Mutating a nanobody against a bacterial DUF3761 protein

The target is a bacterial DUF3761 domain-containing protein.

Target sequence: MSVAAQTPAAQPVAKQGACPSGYHSSGNYCTPSSANARFALPHVGSCPSGYHTSGAYCLASSGGAKAAIVKSGSCPSGYHTSGAYCLRN

Starting nanobody, numbered sequentially along the chain: EVQLQASGGGLVQAGGSLRLSCAASRSLFSLPTMGWYRQAPGKQRELVASIMSDGTTIYPDSVKGRFAISRDNAENTVYLQMNSLKPEDTAVYYCNTLDRRYLQFWGQGTQVTVSS

In silico complex, binder last:
């Protein structure tokens, strides 16, 4: 299989203070400023592999970062636990 | 797993309108965030509208004032009203939803083609 896990599309996130790099404030949300914005998650623990801390967020360090989600219960099929997150296998 | 079905695309002349719809095939009783993205050939997928759980709508400047997102929670359906269409709006349009974990669920796209 040649297709690896894709970096998720950048999406609006709930604003927690300053918005992460590549995002701008839009009411109570941080909104991607361009299609080049990196995927961001709330910082709820040590950021998963491929992400770095940017204020109150974990921000993908490259366009090749694997998909990550905030862990709530078991990780879905195709993900493994990475601290407070599930990271795509 | 949520399955999303986007529909309503087609061929339209510049200045025209289209209404896209996206229905969830499996009930998530309260869909927290729904969005529309588009991708033209050779370009990255970009956000064109979101409706957040609190009802806040978000648009990039390129479509603000021309596109309107709305949601019918009873039908688990989100709509995108596209007015004053331009050839540069030509793309495959995708809807998505995401849950509180920021897990993204994507629908199959619907082609929108705007002729000059």
């Amino acid at each position: 299989m040649s297709v690896a896990a894709q970096t998720p599309a950048a999406q609006p996130v709930a604003k927690q203070g300053a918005c992460p790099s590549g995002y701008h404030s839009s009411g109570n949300y941080c909104t991607p400023s361009s299609a080049n914005a990196r995927f961001a998650l709330p910082h709820v623990g040590s950021c998963p592999s491929g992400y770095h801390t940017s204020g109150a967020y974990c921000l993908a360090s490259s366009g090749g970062a694997k998909a990550a989600i905030v862990k709530s219960g078991s990780c879905p099929s195709g993900y493994h636990t990475s601290g407070a997150y599930c990271l795509r296998n | 797993e949520v399955q999303l079905q986007a529909s309503g695309g087609g061929l339209v002349q510049a200045g025209g309108s289209l209404r896209l719809s996206c229905a969830a095939s499996r009930s998530l009783f309260s869909l927290p965030t729904m969005g529309w993205y588009r991708q033209a050939p050779g370009k990255q997928r970009e956000l064109v509208a979101s409706i957040m759980s609190d009802g806040t709508t978000i648009y990039p400047d390129s479509v603000k004032g021309r596109f309107a997102i709305s949601r019918d929670n009873a039908e688990n359906t989100v709509y995108l009203q596209m007015n004053s269409l331009k050839p540069e709006d030509t793309a495959v349009y995708y809807c998505n939803t995401l849950d509180r974990r920021y897990l993204q669920f994507w629908g199959q796209g619907t082609q929108v083609t705007v002729s000059s």

All structures here are computed, and each verdict on binding is a prediction drawn from a modelled interface, not a measurement.

1. Problem: What happens when the binder's CDR2 takes D54W and I58T together? Solution: The mutant is predicted to impair binding greatly. In the parent sequence, D54 hydrogen-bonds to target Y29, while I58 rests against target P12, Y29 and T31. A polar threonine may suit that largely nonpolar patch poorly, but the mutant cannot be placed reliably, and the bulky tryptophan could equally be responsible.

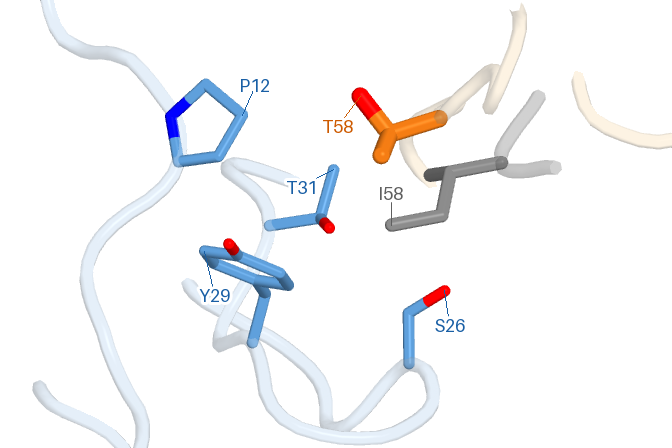
I58T beside target P12, Y29 and T31, with the old side chain in gray, the new one in orange and target residues in blue. These views use one predicted model apiece and draw its polar contacts as dashes; only those that persist from model to model count as bonds in the text.

2. Problem: How does I58N fare alongside L103G in CDR3? Solution: Predicted binding is severely impaired, and no dependable pose emerges. Asparagine brings an amide to the patch around target P12, and glycine removes the side chain that meets target I69. Either mutation could account for the loss.

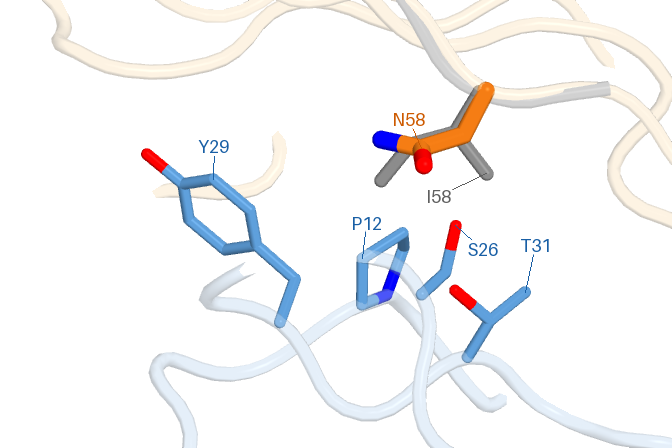
I58N near target P12, Y29 and T31, with the mutant overlaid on the parent pose.

3. Problem: What if I58N is paired with L98F instead? Solution: This too is predicted to impair binding greatly. Binder L98 lies against target Q11, where a rigid aromatic ring may not fit. The mutant's placement is uncertain, and the recurring I58N is suspect but not tested alone.

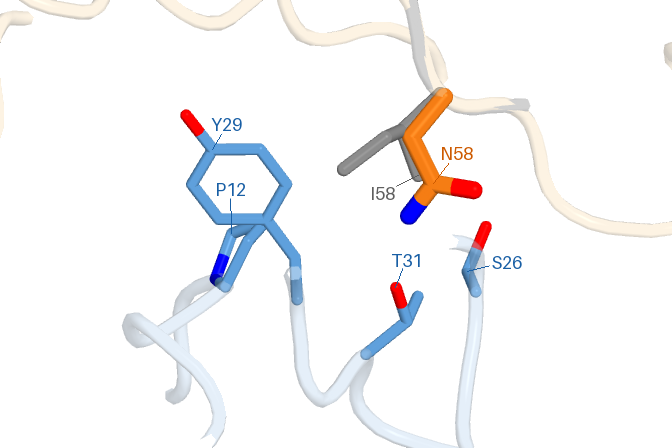
I58N from this mutant, superimposed on the parent pose beside target P12, S26, Y29 and T31.

4. Problem: What do D54V and I58R do together? Solution: They are predicted to impair binding sharply. Valine cannot hydrogen-bond to target Y29 through its side chain, and arginine puts a long, charged group where isoleucine meets target P12, Y29 and T31. Crowding is plausible, though there is no trustworthy pose to show it.

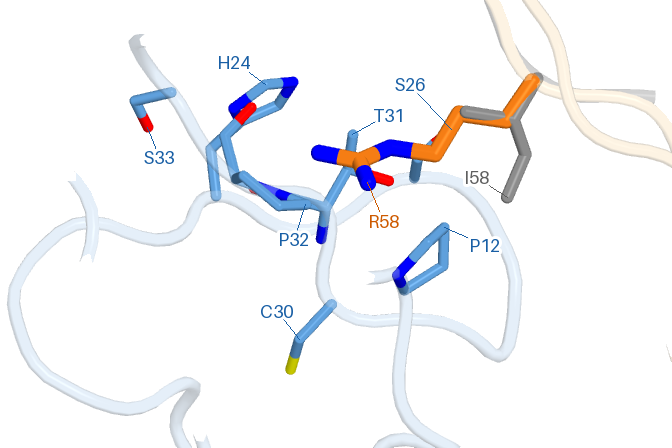
I58R overlaid on the parent pose, near target H24, S26, T31 and P32.

5. Problem: What does Q104F do on its own? Solution: This CDR3 mutation is predicted to impair binding greatly. Binder Q104 hydrogen-bonds to target Q11 and the backbone of target A9. A phenylalanine side chain can make neither bond, and the mutant has no reliable pose, which suggests that this site needs a polar partner.

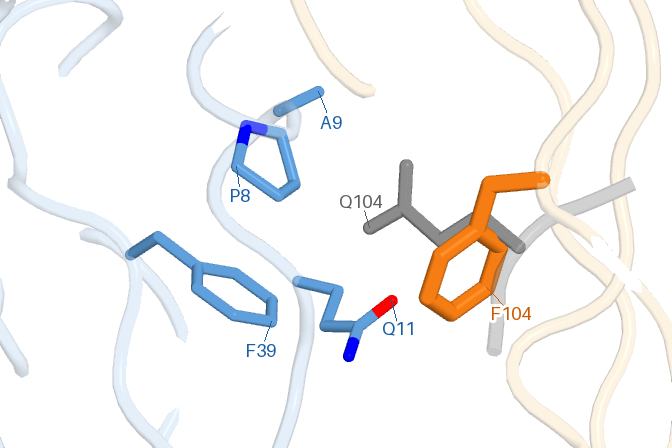
Q104F set onto the parent pose among target P8, A9, Q11 and F39.

6. Problem: How does the binder respond to D54Y with T56D? Solution: The pair is predicted to impair binding. Both original residues touch target Y29, and the mutations add a ring at one position while moving the negative charge to the other. With the mutant's pose unresolved, the contacts cannot say which matters.

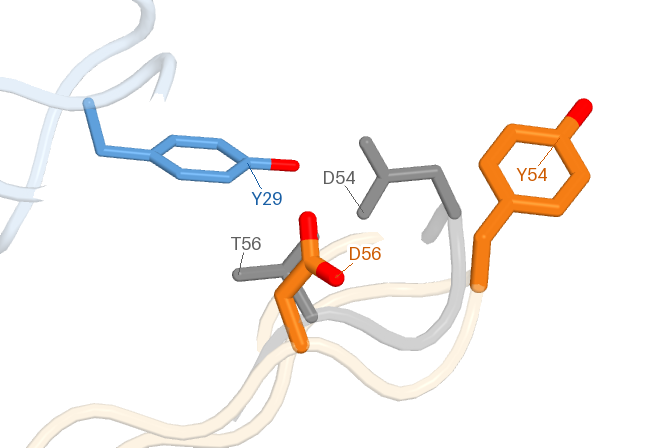
D54Y and T56D beside target Y29.

7. Problem: What follows from combining D54I and Y102A? Solution: A large impairment of binding is predicted. Binder Y102 lies against target V13, L41 and P42, a hydrophobic cluster that alanine is probably too small to cover. No credible pose remains, and the change beside target Y29 may also contribute.

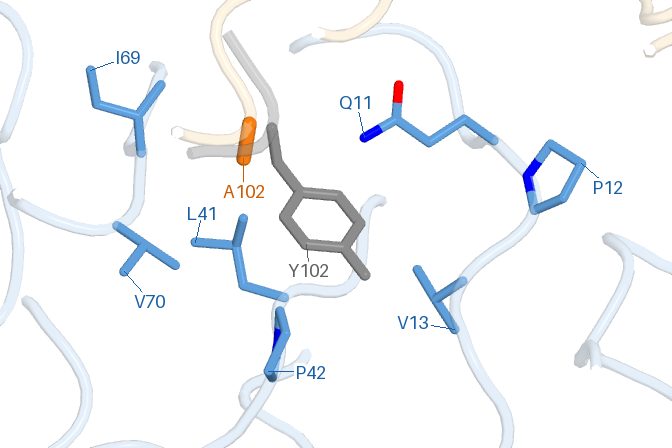
Y102A overlaid on the parent pose, facing target V13, L41 and P42.

8. Problem: What if the tyrosine moves along by one position, through Y102V and L103Y? Solution: The mutant is predicted to impair binding. V102 only grazes target I69, Y103 meets target Y79, and the binder shifts. Binder R100 gains hydrogen bonds to the backbone of target Q11 and P12, but binder Y37, R101 and Q104 lose theirs to target A10, V70 and A9, respectively. The new contacts apparently fail to compensate.

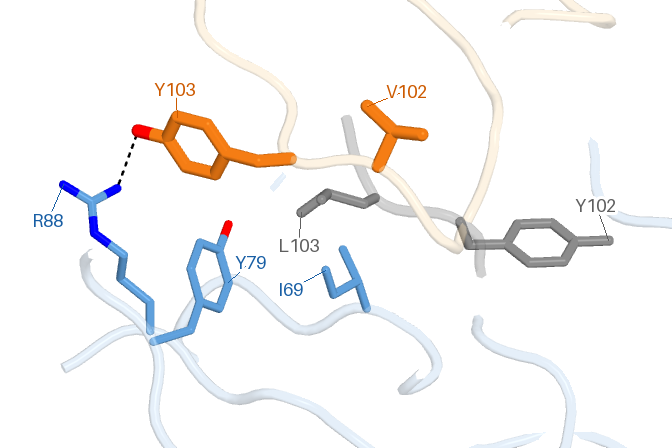
Y102V and L103Y near target I69, Y79 and R88, with the parent binder overlaid on the new pose.

9. Problem: Where do L98G and Y102L lead? Solution: Binding is predicted to be heavily impaired. Glycine removes the side chain touching target Q11, while leucine offers target V13, L41 and P42 a hydrophobic group without a ring or hydroxyl. Lost packing is a reasonable inference, although the mutant cannot be positioned with confidence.

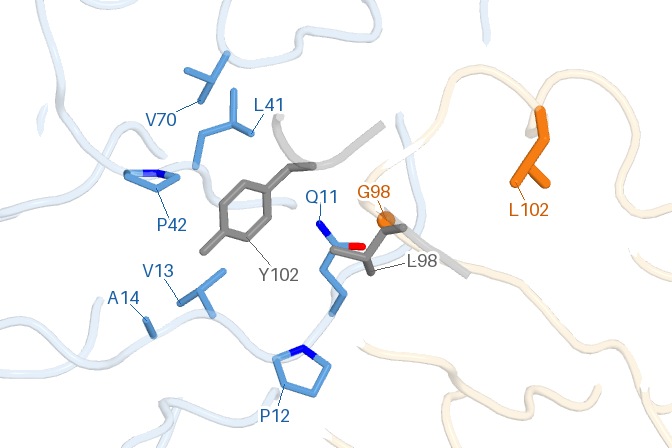
L98G and Y102L superimposed on the parent pose, with target Q11, V13, L41 and P42.

10. Problem: What is the effect of S50L with D54N? Solution: These mutations are predicted to impair binding. The small binder S50 just brushes target P12, so leucine adds bulk there, while asparagine removes a charge beside target Y29. The mutant's pose is too uncertain to reveal the cause.

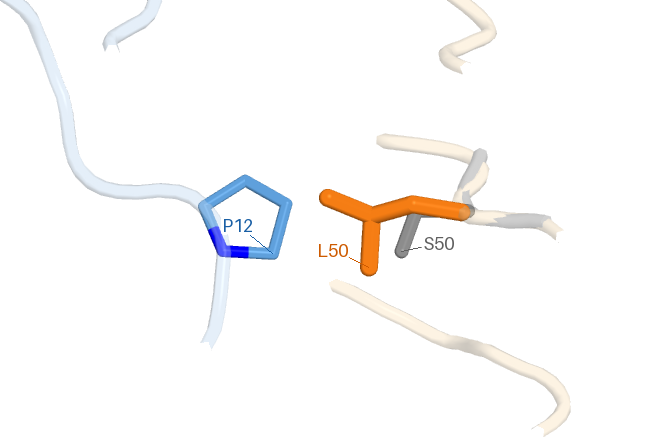
S50L next to target P12, with the mutant placed on the parent pose.

11. Problem: How do M52L and I58T compare with the parent sequence? Solution: Predicted binding is impaired. M52 and I58 both contact target P12 and Y29. Branched leucine may fit less readily than flexible methionine, or threonine's hydroxyl may be unwelcome, but no dependable pose distinguishes these possibilities.

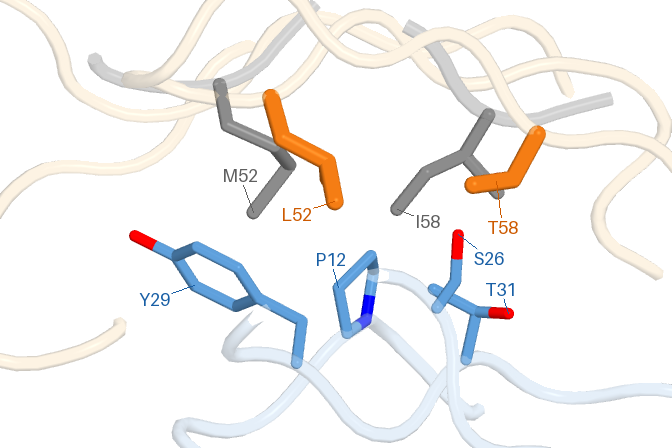
M52L and I58T beside target P12, Y29 and T31.

12. Problem: What does I58A do alone? Solution: It is predicted to improve binding, and this mutant becomes the parent sequence. Alanine keeps the contact with target T31 and gives up target P12 and Y29. Binder L47, T56 and Y102 gain contacts with target P32, S26 and Q11, respectively, so a small nonpolar residue may let the surrounding surfaces settle together. The gain comes although binder D54 loses its hydrogen bond to target Y29 and binder Q104 its packing against target Q11.

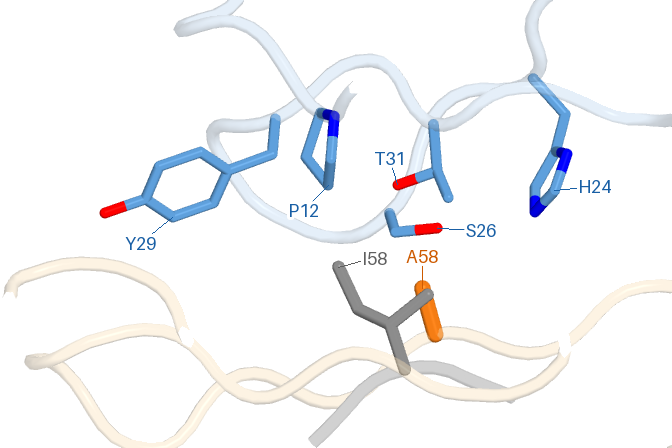
I58A among target P12, H24, S26, Y29 and T31.

13. Problem: What about L31F in CDR1 with R100K in CDR3? Solution: The pair is predicted to improve binding, and both join I58A in the parent sequence. Neither position touches the target consistently, before or after, so direct contacts do not explain the result. An effect on loop shape is one possibility.

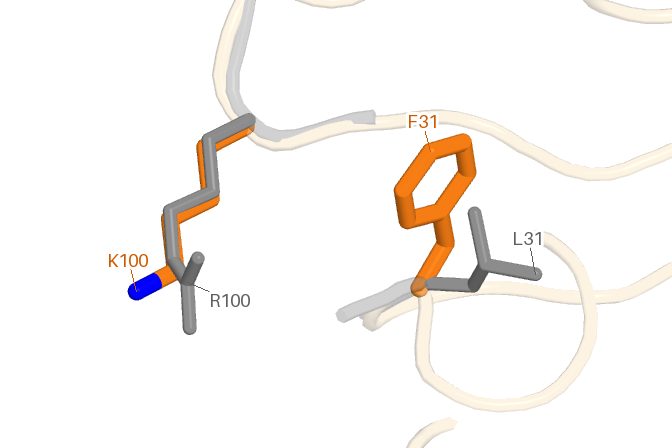
L31F and R100K, with no target residue near enough to be drawn.

14. Problem: How does L103G behave as a single mutation? Solution: It is predicted to impair binding severely. In the current parent sequence, L103 rests on target I69 and Y79, and without it no reliable pose is found. Glycine both removes hydrophobic packing and frees the backbone, either of which could unsettle CDR3.

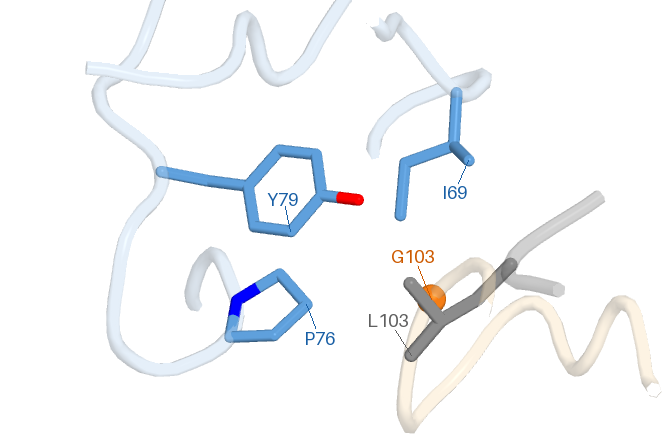
L103G opposite target I69, P76 and Y79.

15. Problem: What comes of adding a negative charge with T56E? Solution: The mutation is predicted to impair binding. Threonine touches target S26, whereas glutamate reaches target G27 and hydrogen-bonds to its backbone. Binder T33 also loses contact with target P12, so the new bond seems not to repay the lost packing.

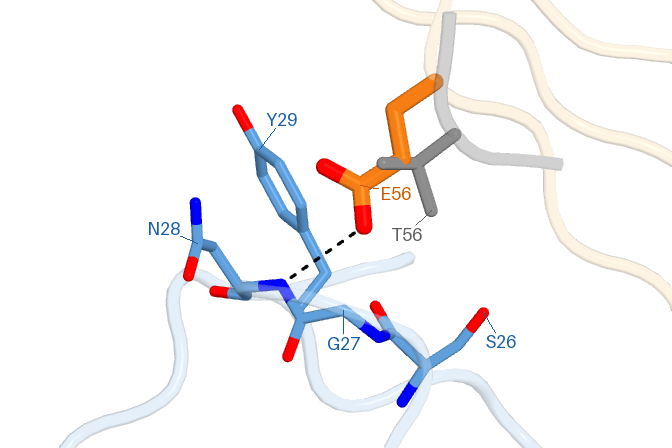
T56E alongside target S26, G27, N28 and Y29.

16. Problem: How does CDR3 take R101K with Y102N? Solution: The prediction is greatly impaired binding. R101 touches target I69 and S72 and pairs backbone to backbone with target V70, whereas K101 bonds to the backbone of target S74. N102 only skims target Q11 and I69, losing tyrosine's hydrophobic cluster and its hydrogen bond to the backbone of target A14. These losses probably outweigh new contacts elsewhere, such as binder L103 with target P76.

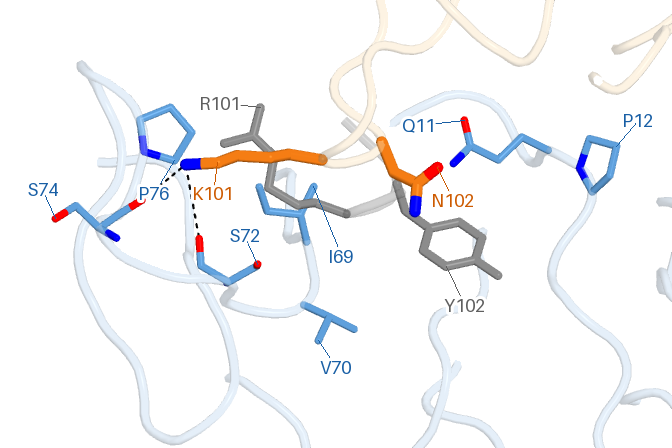
R101K and Y102N near target Q11, I69, V70, S72 and S74.

17. Problem: What results from M34N together with L98I? Solution: Binding is predicted to improve, and both mutations pass into the parent sequence. Isoleucine meets target Q11 as leucine does, and binder position 34 has no lasting target contact in either form. Binder Y59 loses a hydrogen bond to target H24 and binder P60 a contact with target S33, so the contacts leave the gain unexplained.

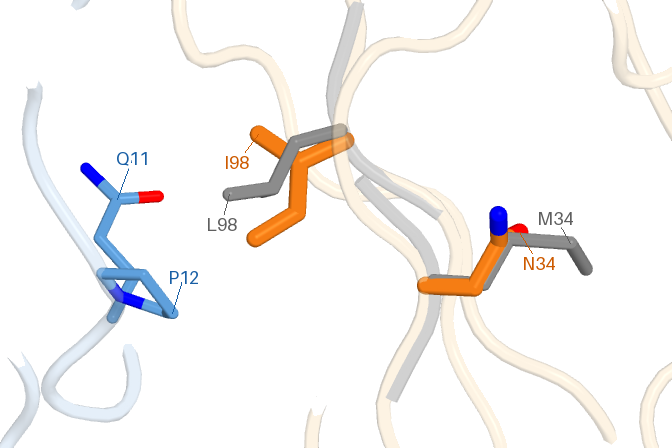
M34N and L98I, shown with target Q11 and P12.

18. Problem: What happens with Y102F and L103R? Solution: This mutant is predicted to impair binding greatly. The binder shifts, and F102 leaves target V13, L41, P42 and A14 for a site that includes target P8, A9 and F39. R103 gives up target I69 and scarcely reaches target Q6, while binder Y37 loses its hold on target A9 and A10. The missing hydroxyl, the charge at a hydrophobic site, or both may drive the rearrangement.

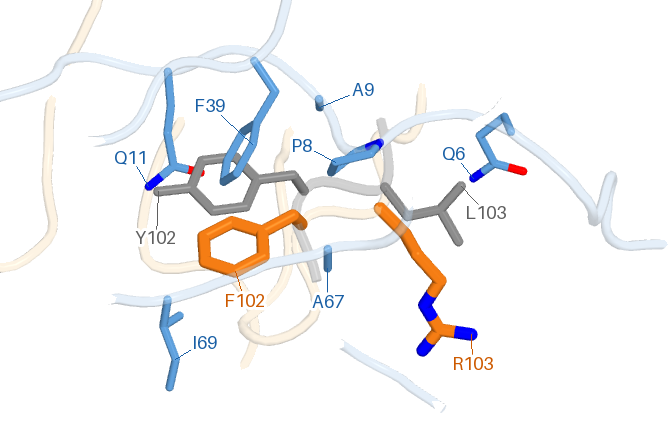
Y102F and L103R near target Q6, P8, F39 and I69, with the parent binder superimposed on the new pose.

19. Problem: How do S50Q and T56K fare? Solution: Together they are predicted to impair binding sharply. Q50 gains a hydrogen bond to target T31 and presses against target P12, but K56 loses threonine's contact with target S26. Binder T33, L47 and M52 all part from target P12, suggesting that the longer glutamine displaces them, though lysine may share the blame.

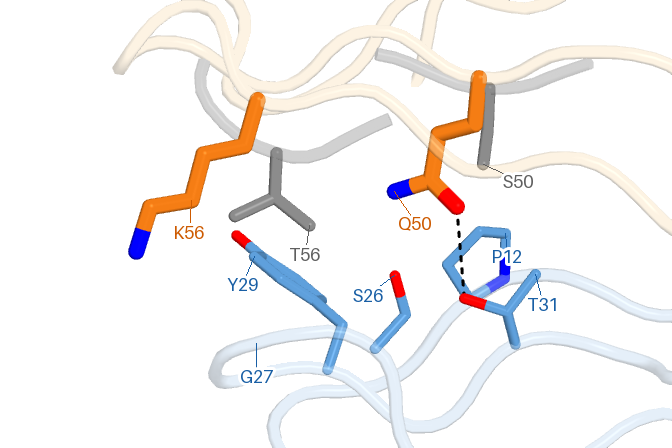
S50Q and T56K with target P12, S26, Y29 and T31.

The best design is mutant 17, which carries L31F, M34N, I58A, L98I and R100K. It is predicted to improve binding greatly over the starting nanobody, and its interface is modelled with confidence.

Final sequence: EVQLQASGGGLVQAGGSLRLSCAASRSLFSFPTNGWYRQAPGKQRELVASIMSDGTTAYPDSVKGRFAISRDNAENTVYLQMNSLKPEDTAVYYCNTIDKRYLQFWGQGTQVTVSS

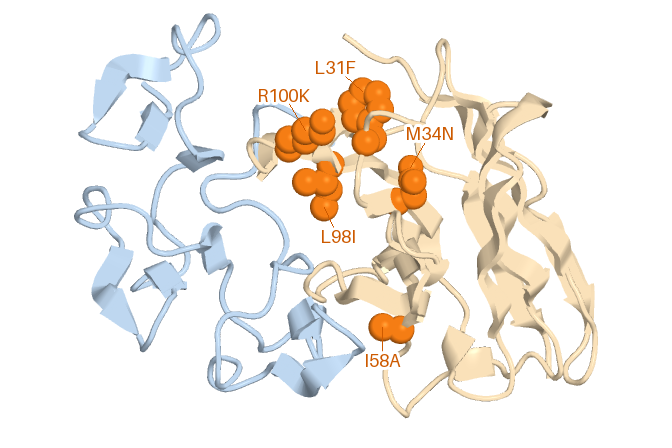
The whole final complex, with the target in pale blue, the binder in pale orange and side chains that differ from the start as orange spheres.

What does this target want from a binder? The predictions favor a close fit along target A9 to A14. Binder Y37 and W106 lie against target A9, binder T33, L47 and M52 surround target P12, and binder Y37, Y102 and Q104 hydrogen-bond to the backbone of this stretch.

In CDR3, single mutations support a hydrogen-bonding glutamine at 104 and a hydrophobic leucine at 103, facing target I69. Paired mutations point less firmly to tyrosine at 102 for target V13, L41 and P42, arginine at 101 beside target V70, and isoleucine or leucine at 98 against target Q11. In CDR2, the predictions favor compact side chains: alanine at 58, threonine at 56 and, less certainly, serine at 50.

They disfavor glycine at binder position 103, phenylalanine at 104 and charge at 56. On the evidence of pairs only, they also disfavor polar residues at 58, bulk at 50 and replacement of D54 or Y102. A new hydrogen bond is not expected to help when it comes at the cost of packing around target P12.